# Varying an antibody Fv against an MqsA family antitoxin

Our target was a bacterial type II toxin-antitoxin system MqsA family antitoxin.

Target sequence: MKCVICKNGETHHGHVTVTVEREQLIVIIKDVPAEVCSNCGEYYLSEPIAKTVLTQGEEAVKKGIEVEIRRFAA

Starting Fv, numbered sequentially along each chain: VH: EVQLVESGGGLVQPDGSLRLSCAVSGYNIYGVGKVNWIRQAPGKGLEWVASVDFSGYPSYNPSVKGRITISRDDSKNTFYLQMNSLRAEDTAVYYCARSRHQLNESYLDVWGQGTLVTVSS VL: DIQLTQSPSSLSASVGDRVTITCRASQSIDSIYRNSLNWYQQKPGKAPKLLIYAISTLQSGVPSRFSGSGSGTDFTLTISSLQPEDFATYYCQQYYSLRNTFGQGTKVEIK

Every structure and change in binding here came from a computational prediction, and none was observed experimentally.

## Trial 1: Heavy-chain D109N

We began with heavy-chain D109N, and predicted binding was stronger. Asp109, in CDR-H3, had no steady target contact, while asparagine just grazed the target's Ile5 and Glu42. Removing a negative charge beside that glutamate probably eased repulsion. This design became the current lead.

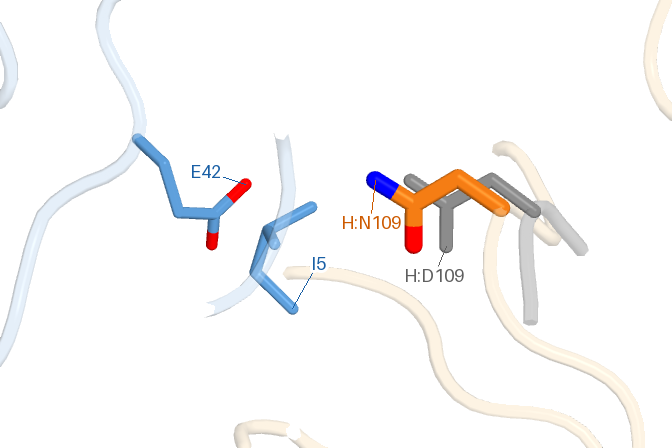
Heavy-chain D109N, with the old side chain gray, the new one orange, and the target's Ile5 and Glu42 blue. Only one of the repeated predictions is pictured each time, with dashes for its possible hydrogen bonds; the text goes by what most predictions agree on, which may be fewer bonds.

## Trial 2: Heavy-chain Y57L, light-chain S97I

Pairing heavy-chain Y57L with light-chain S97I was expected to reduce affinity. Leucine still lay against the target's Arg22, and light-chain position 97 stayed at the fringe. An aromatic ring may suit arginine's flat, charged end better, though either substitution could have been responsible.

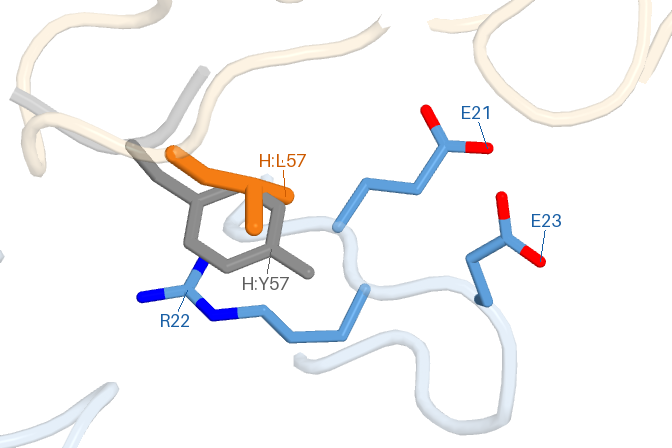
Heavy-chain Y57L with the target's Glu21, Arg22 and Glu23.

## Trial 3: Heavy-chain Y27M and F54S

With heavy-chain Y27M and F54S, predicted binding was weaker. In CDR-H1, methionine kept the target's Tyr44 but lost Met1. In CDR-H2, serine met Leu54 instead of Ala50 and Val53 on the target's helix. Giving up both rings probably left these hydrophobic surfaces less well covered.

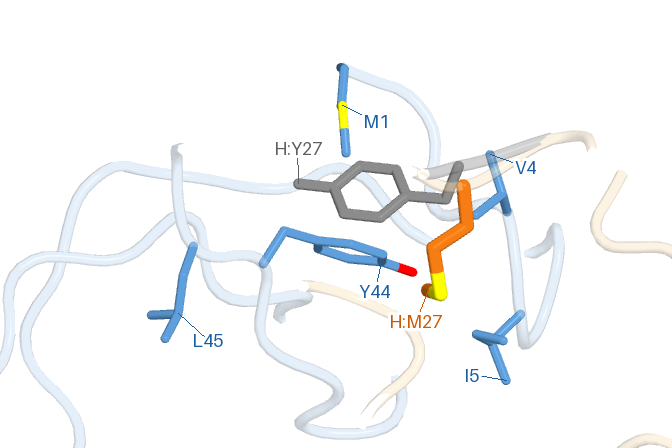
Heavy-chain Y27M with the target's Met1, Val4 and Tyr44.

## Trial 4: Light-chain N100H

Light-chain N100H, in CDR-L3, gave weaker predicted binding. Neither side chain had a steady target contact, so the effect was presumably indirect. Heavy-chain His101 gained hydrogen bonding to the target's Thr19, but light-chain Tyr33 let go of Glu21, and light-chain Ile32 left Ile26.

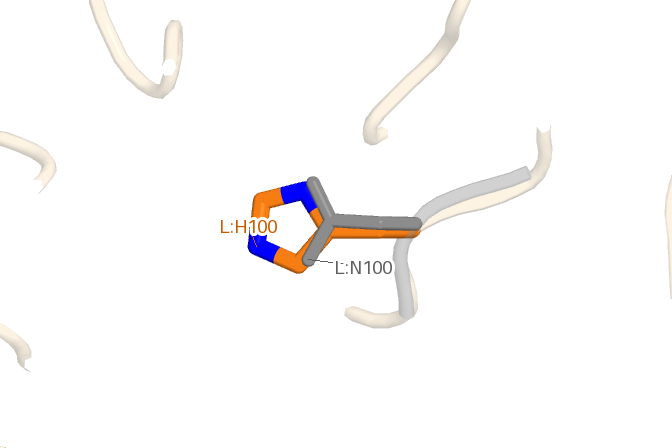
Light-chain N100H, with no target residue close enough to draw.

## Trial 5: Light-chain Y95F and L98F

Next came light-chain Y95F and L98F, which were expected to reduce affinity. Without its hydroxyl, position 95 lost its hydrogen bond and steady contact with the target's Glu21. Phe98 reached only Glu21, where leucine had also covered Arg22 and Glu23. Either loss could have mattered.

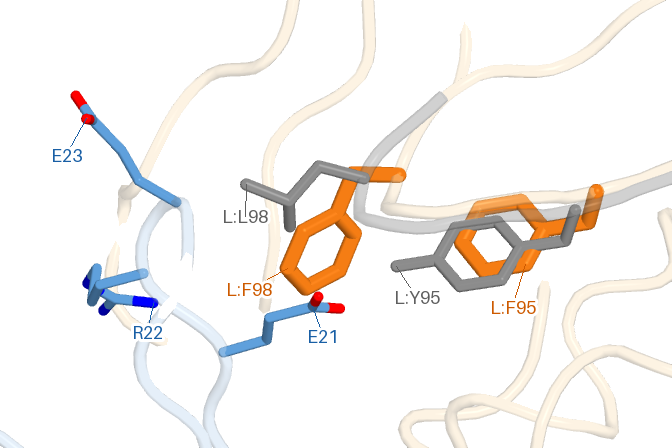
Light-chain Y95F and L98F with the target's Glu21, Arg22 and Glu23.

## Trial 6: Heavy-chain G31A, light-chain Y33M, S97L and L98H

Predicted binding weakened when heavy-chain G31A joined light-chain Y33M, S97L and L98H. There were new contacts: Ala31 met the target's Tyr44, Leu97 met Gln24 and Ile26, and His98 hydrogen-bonded to the Glu23 backbone. But Met33 traded tyrosine's hydrogen bond with Glu21 for contact with Ile26, and His98 lost Glu21 and Arg22. The gains apparently did not compensate.

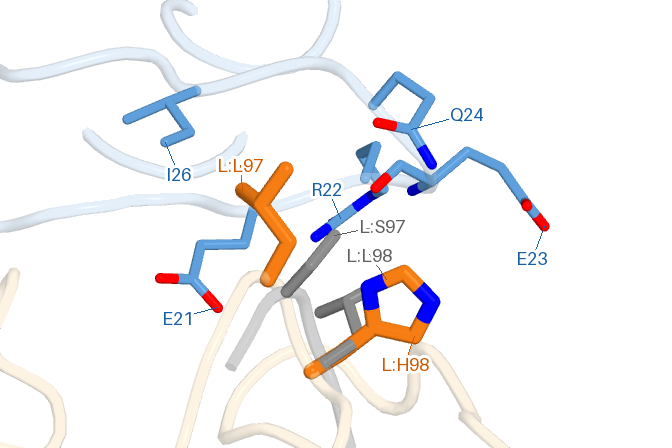
Light-chain S97L and L98H with the target's Glu21 through Gln24 and Ile26.

## Trial 7: Heavy-chain Y27F and R100P

Heavy-chain Y27F with R100P was expected to reduce affinity. Phe27 retained the target's Met1 and Tyr44 and added Val4, so proline in CDR-H3 was the likelier cause. It gave up arginine's salt bridge to the target's Glu42 and hydrogen bond to the Gly41 backbone, and it may have constrained the loop.

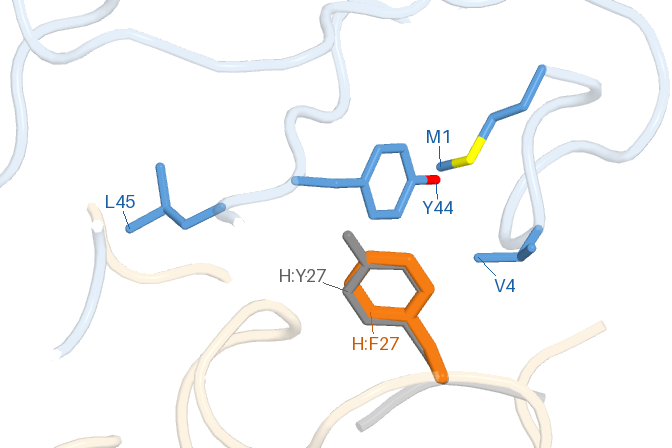
Heavy-chain Y27F with the target's Met1, Val4 and Tyr44.

## Trial 8: Heavy-chain G31K and D53Y

For heavy-chain G31K and D53Y, the prediction was weaker binding. Lys31 only brushed the target. Tyr53 lost aspartate's salt bridge to the target's Arg22, and neighboring heavy-chain Ser55 lost its hydrogen bond to that arginine too. This suggested that Arg22 preferred an acidic partner, although D53Y was not tested alone.

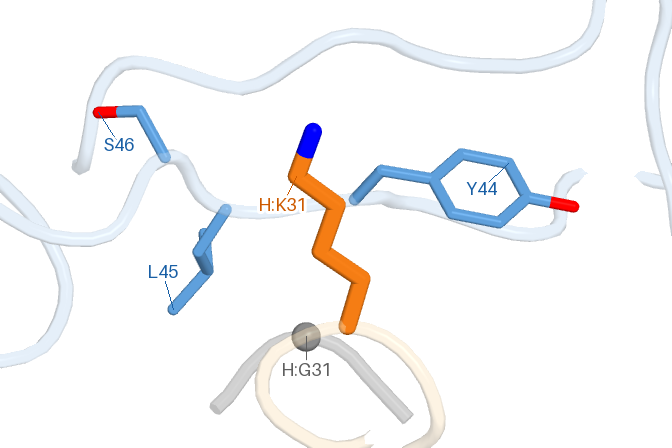
Heavy-chain G31K with the target's Tyr44, Leu45 and Ser46.

## Trial 9: Heavy-chain Y27I, S55I, R100S and L103S

Together, heavy-chain Y27I, S55I, R100S and L103S weakened predicted binding. Ile27 lost the target's Met1, Ile55 gained Val20 but no longer hydrogen-bonded to Arg22, and Ser100 surrendered the bonds to Gly41 and Glu42. Ser103 exchanged leucine's contacts with Thr19 and Ile26 for hydrogen bonding to Glu21. We could not single out one cause.

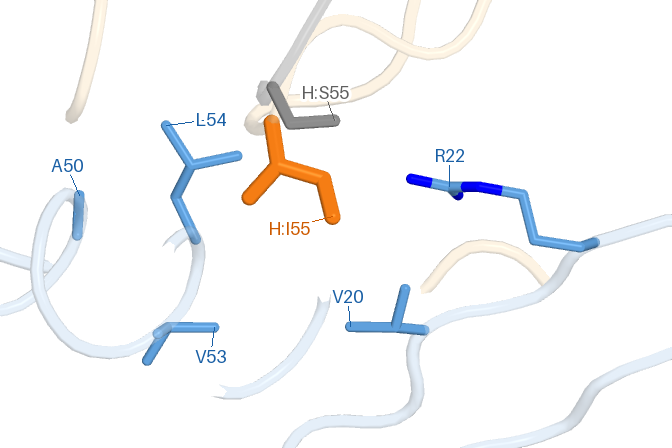
Heavy-chain S55I with the target's Val20, Arg22 and Leu54.

## Trial 10: Heavy-chain Y27H and L103Y

Combining heavy-chain Y27H and L103Y was expected to reduce affinity. His27 kept the target's Tyr44 and swapped Met1 for Val4. Tyr103 kept Thr19 but lost Ile26, so a larger side chain did not mean more coverage of the target's strands.

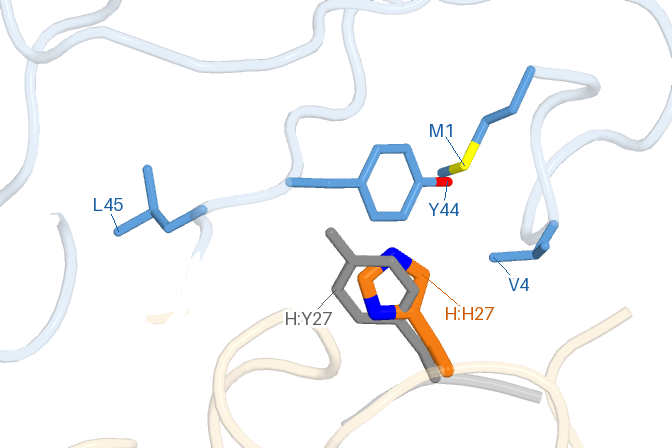
Heavy-chain Y27H with the target's Met1, Val4 and Tyr44.

## Trial 11: Heavy-chain Y27R and L103F

At the same positions, heavy-chain Y27R and L103F led to weaker predicted binding. Arg27 touched the target's Met1 and Val4 but left Tyr44. Phe103, like serine and tyrosine before it, missed Ile26. Leucine's branched shape may have fitted best, though position 27 changed in every such comparison.

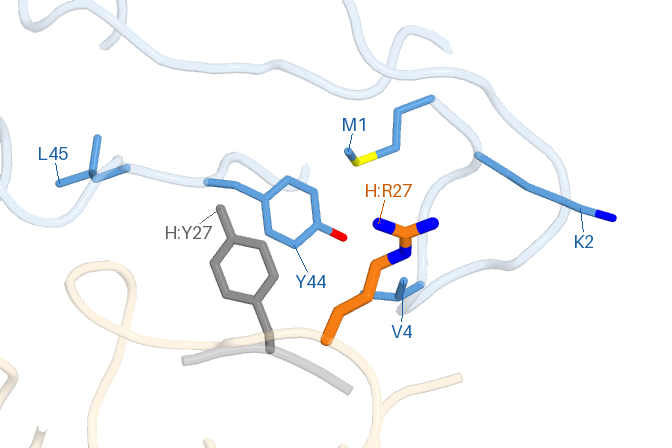
Heavy-chain Y27R with the target's Met1, Val4 and Tyr44.

## Trial 12: Heavy-chain N28P, G31V and N104G, light-chain I32S

Heavy-chain N28P, G31V and N104G, with light-chain I32S, were expected to enhance affinity. None of the new residues held a steady target contact, and Ser32 gave up the target's Ile26. However, heavy-chain Val32 now met Tyr43 and Leu45, and light-chain Arg34 formed a salt bridge with Glu21.

The loops may have settled differently, offsetting the loss of heavy-chain Arg100's salt bridge and light-chain Tyr33's hydrogen bond. All four substitutions entered the current lead, their separate contributions unknown.

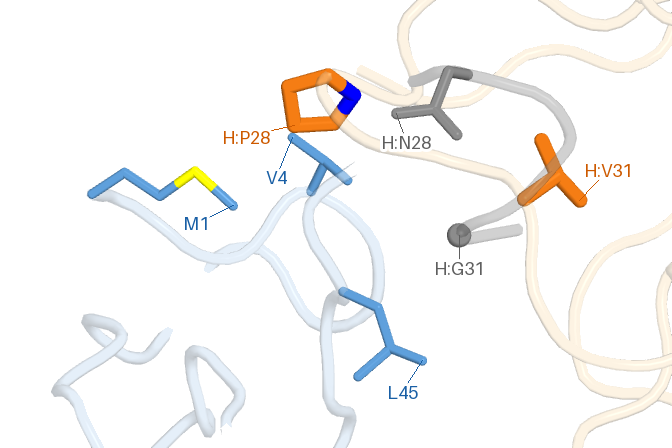
Heavy-chain G31V and N28P with the target's Met1, Val4 and Leu45.

## Trial 13: Heavy-chain F54Y and S55N

Predicted binding was much weaker with heavy-chain F54Y and S55N. Tyr54 shifted from the target's Val53 to Val20 while keeping Leu54. Asn55 touched Leu54 but lacked serine's hydrogen bond to Arg22. Bringing larger polar groups to this hydrophobic patch while losing that bond was plausibly costly.

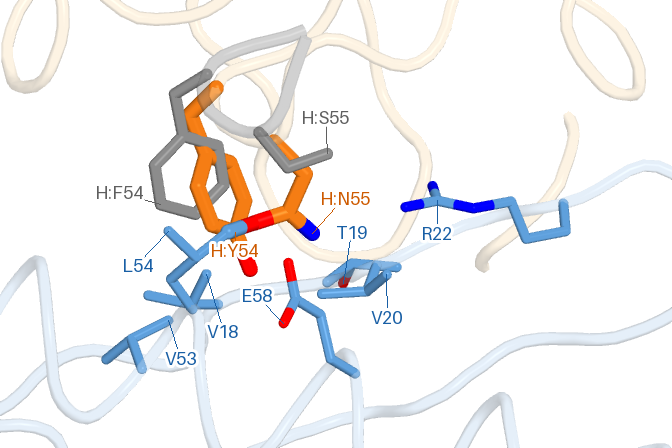
Heavy-chain F54Y and S55N with the target's Val20, Arg22, Val53 and Leu54.

## Trial 14: Heavy-chain I29L, S55Y and V110T, light-chain S97V

Heavy-chain I29L, S55Y and V110T, plus light-chain S97V, were expected to reduce affinity greatly. Leu29 and Val97 stayed marginal, and Thr110 loosened valine's contact with the target's Ile5. Tyr55 spread across Val20, Val53 and Leu54 but, like isoleucine and asparagine there, lost the Arg22 hydrogen bond. That recurring loss was a plausible contributor.

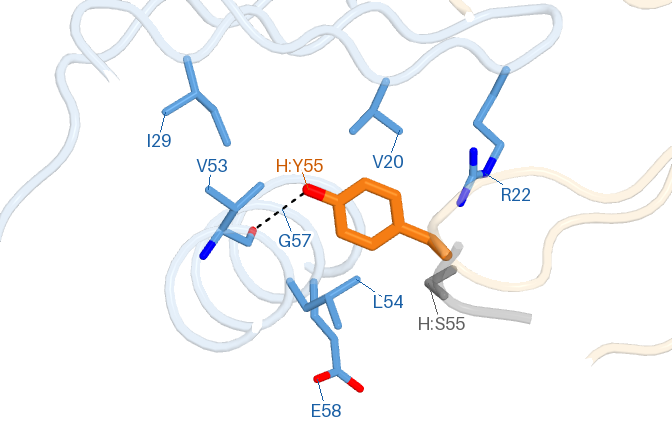
Heavy-chain S55Y with the target's Val20, Arg22, Val53 and Leu54.

## Trial 15: Light-chain L98P

On its own, light-chain L98P weakened predicted binding. Leucine had rested along the target's Glu21, Arg22 and Glu23, whereas proline scarcely reached them. Light-chain Arg34 also abandoned its bonds to that stretch for Gln24 and Glu66. Like phenylalanine and histidine, proline seemed a poorer fit for this surface.

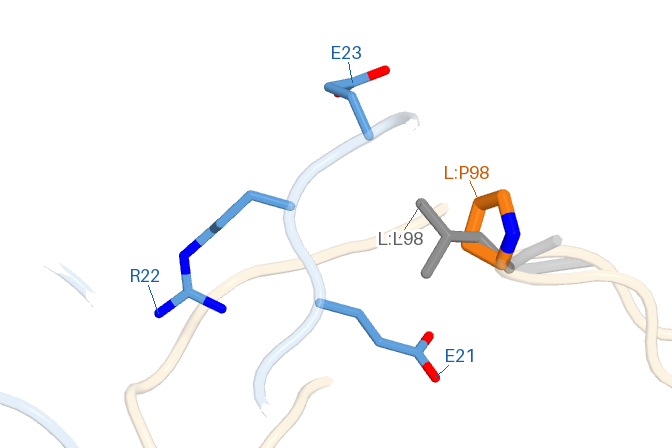
Light-chain L98P with the target's Glu21, Arg22 and Glu23.

## Trial 16: Heavy-chain F54Y

Heavy-chain F54Y alone was expected to reduce affinity. Both rings touched the target's Val53 and Leu54, so the contacts did not explain it, though a hydroxyl may be unwelcome in hydrophobic surroundings. The drop was smaller than in trial 13, suggesting that S55N had added its own penalty.

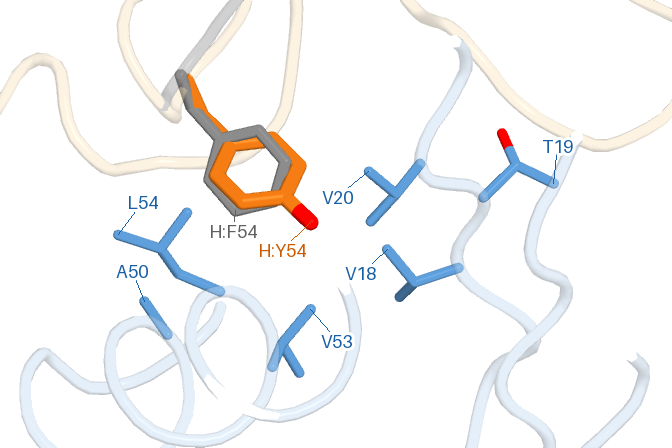
Heavy-chain F54Y with the target's Val20, Val53 and Leu54.

## Trial 17: Heavy-chain L108I, light-chain N35Y

With heavy-chain L108I and light-chain N35Y, predicted binding grew stronger. Neither position, in CDR-H3 and CDR-L1 respectively, had a steady target contact before or after. Better support of the loops was possible, but the contacts offered no explanation. Both substitutions joined the current lead.

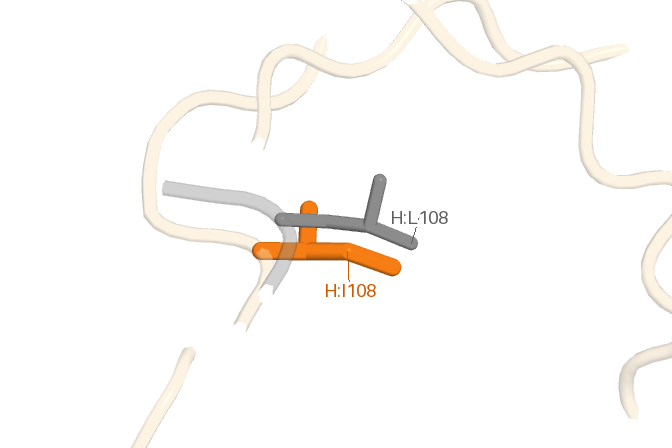
Heavy-chain L108I, with no target residue close enough to draw.

## Trial 18: Heavy-chain I29K and S106N

Heavy-chain I29K and S106N were expected to enhance affinity. Ile29 had grazed the target's Glu47, and neither new residue made a steady contact. Instead, CDR-H1 appeared to reseat: heavy-chain Tyr30 gained the target's Met1 and Glu35, and heavy-chain Val31 formed a backbone-to-backbone hydrogen bond with Leu45. This may have outweighed contacts lost by heavy-chain Val2 and Val32. Both substitutions were carried forward.

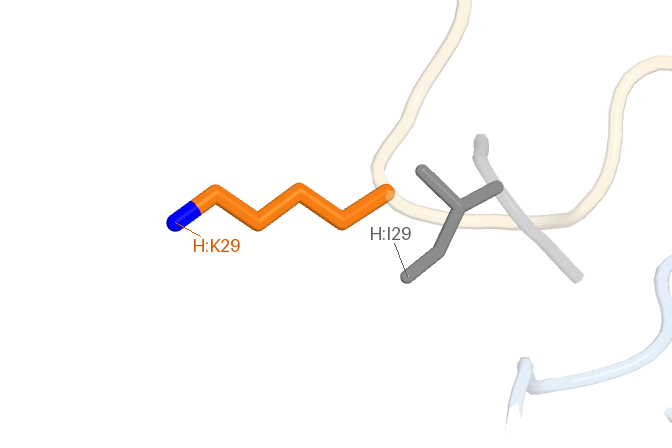
Heavy-chain I29K, with the old binder laid onto the new pose and no target residue close enough to draw.

## What this target wants from a binder

The design from trial 18 was the best overall, with a confidently modelled interface and much stronger predicted binding than the start. It carried heavy-chain N28P, I29K, G31V, N104G, S106N, L108I and D109N, and light-chain I32S and N35Y.

Final sequence: VH: EVQLVESGGGLVQPDGSLRLSCAVSGYPKYVVGKVNWIRQAPGKGLEWVASVDFSGYPSYNPSVKGRITISRDDSKNTFYLQMNSLRAEDTAVYYCARSRHQLGENYINVWGQGTLVTVSS VL: DIQLTQSPSSLSASVGDRVTITCRASQSIDSSYRYSLNWYQQKPGKAPKLLIYAISTLQSGVPSRFSGSGSGTDFTLTISSLQPEDFATYYCQQYYSLRNTFGQGTKVEIK

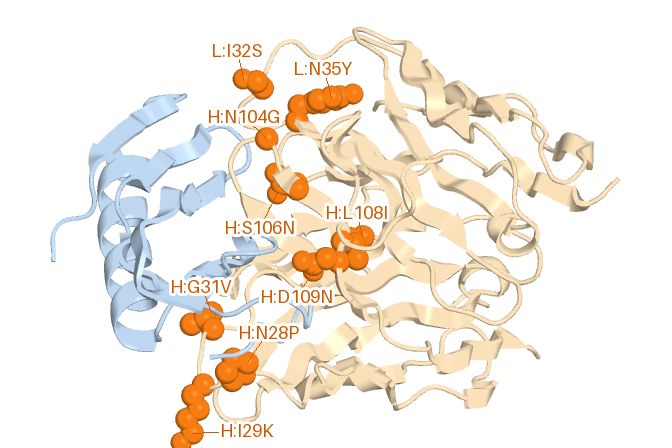
The whole final complex, with the target pale blue, the binder pale orange, and side chains that differ from the start as orange spheres.

The predictions favored keeping the central contacts while varying the residues around them, although most substitutions were judged only in groups.

Around the target's Arg22, they favored acidic Asp53, small hydrogen-bonding Ser55 and aromatic Tyr57 in the heavy chain. Glu21 suited light-chain Arg34's positive charge and Tyr95's hydroxyl, with Leu98 lying alongside. Near Gly41 and Glu42, they favored basic heavy-chain Arg98 and Arg100, and neutral Asn109 over aspartate.

The target's nonpolar surfaces were best served by heavy-chain Phe54 on the helix, Leu103 on the strands, and Tyr27, Pro28 and Tyr30 around Tyr44. The predictions argued against a hydroxyl at heavy-chain position 54, larger residues at heavy-chain 55, replacing light-chain Leu98, and giving up the bonds to the target's Arg22 for extra hydrophobic contact.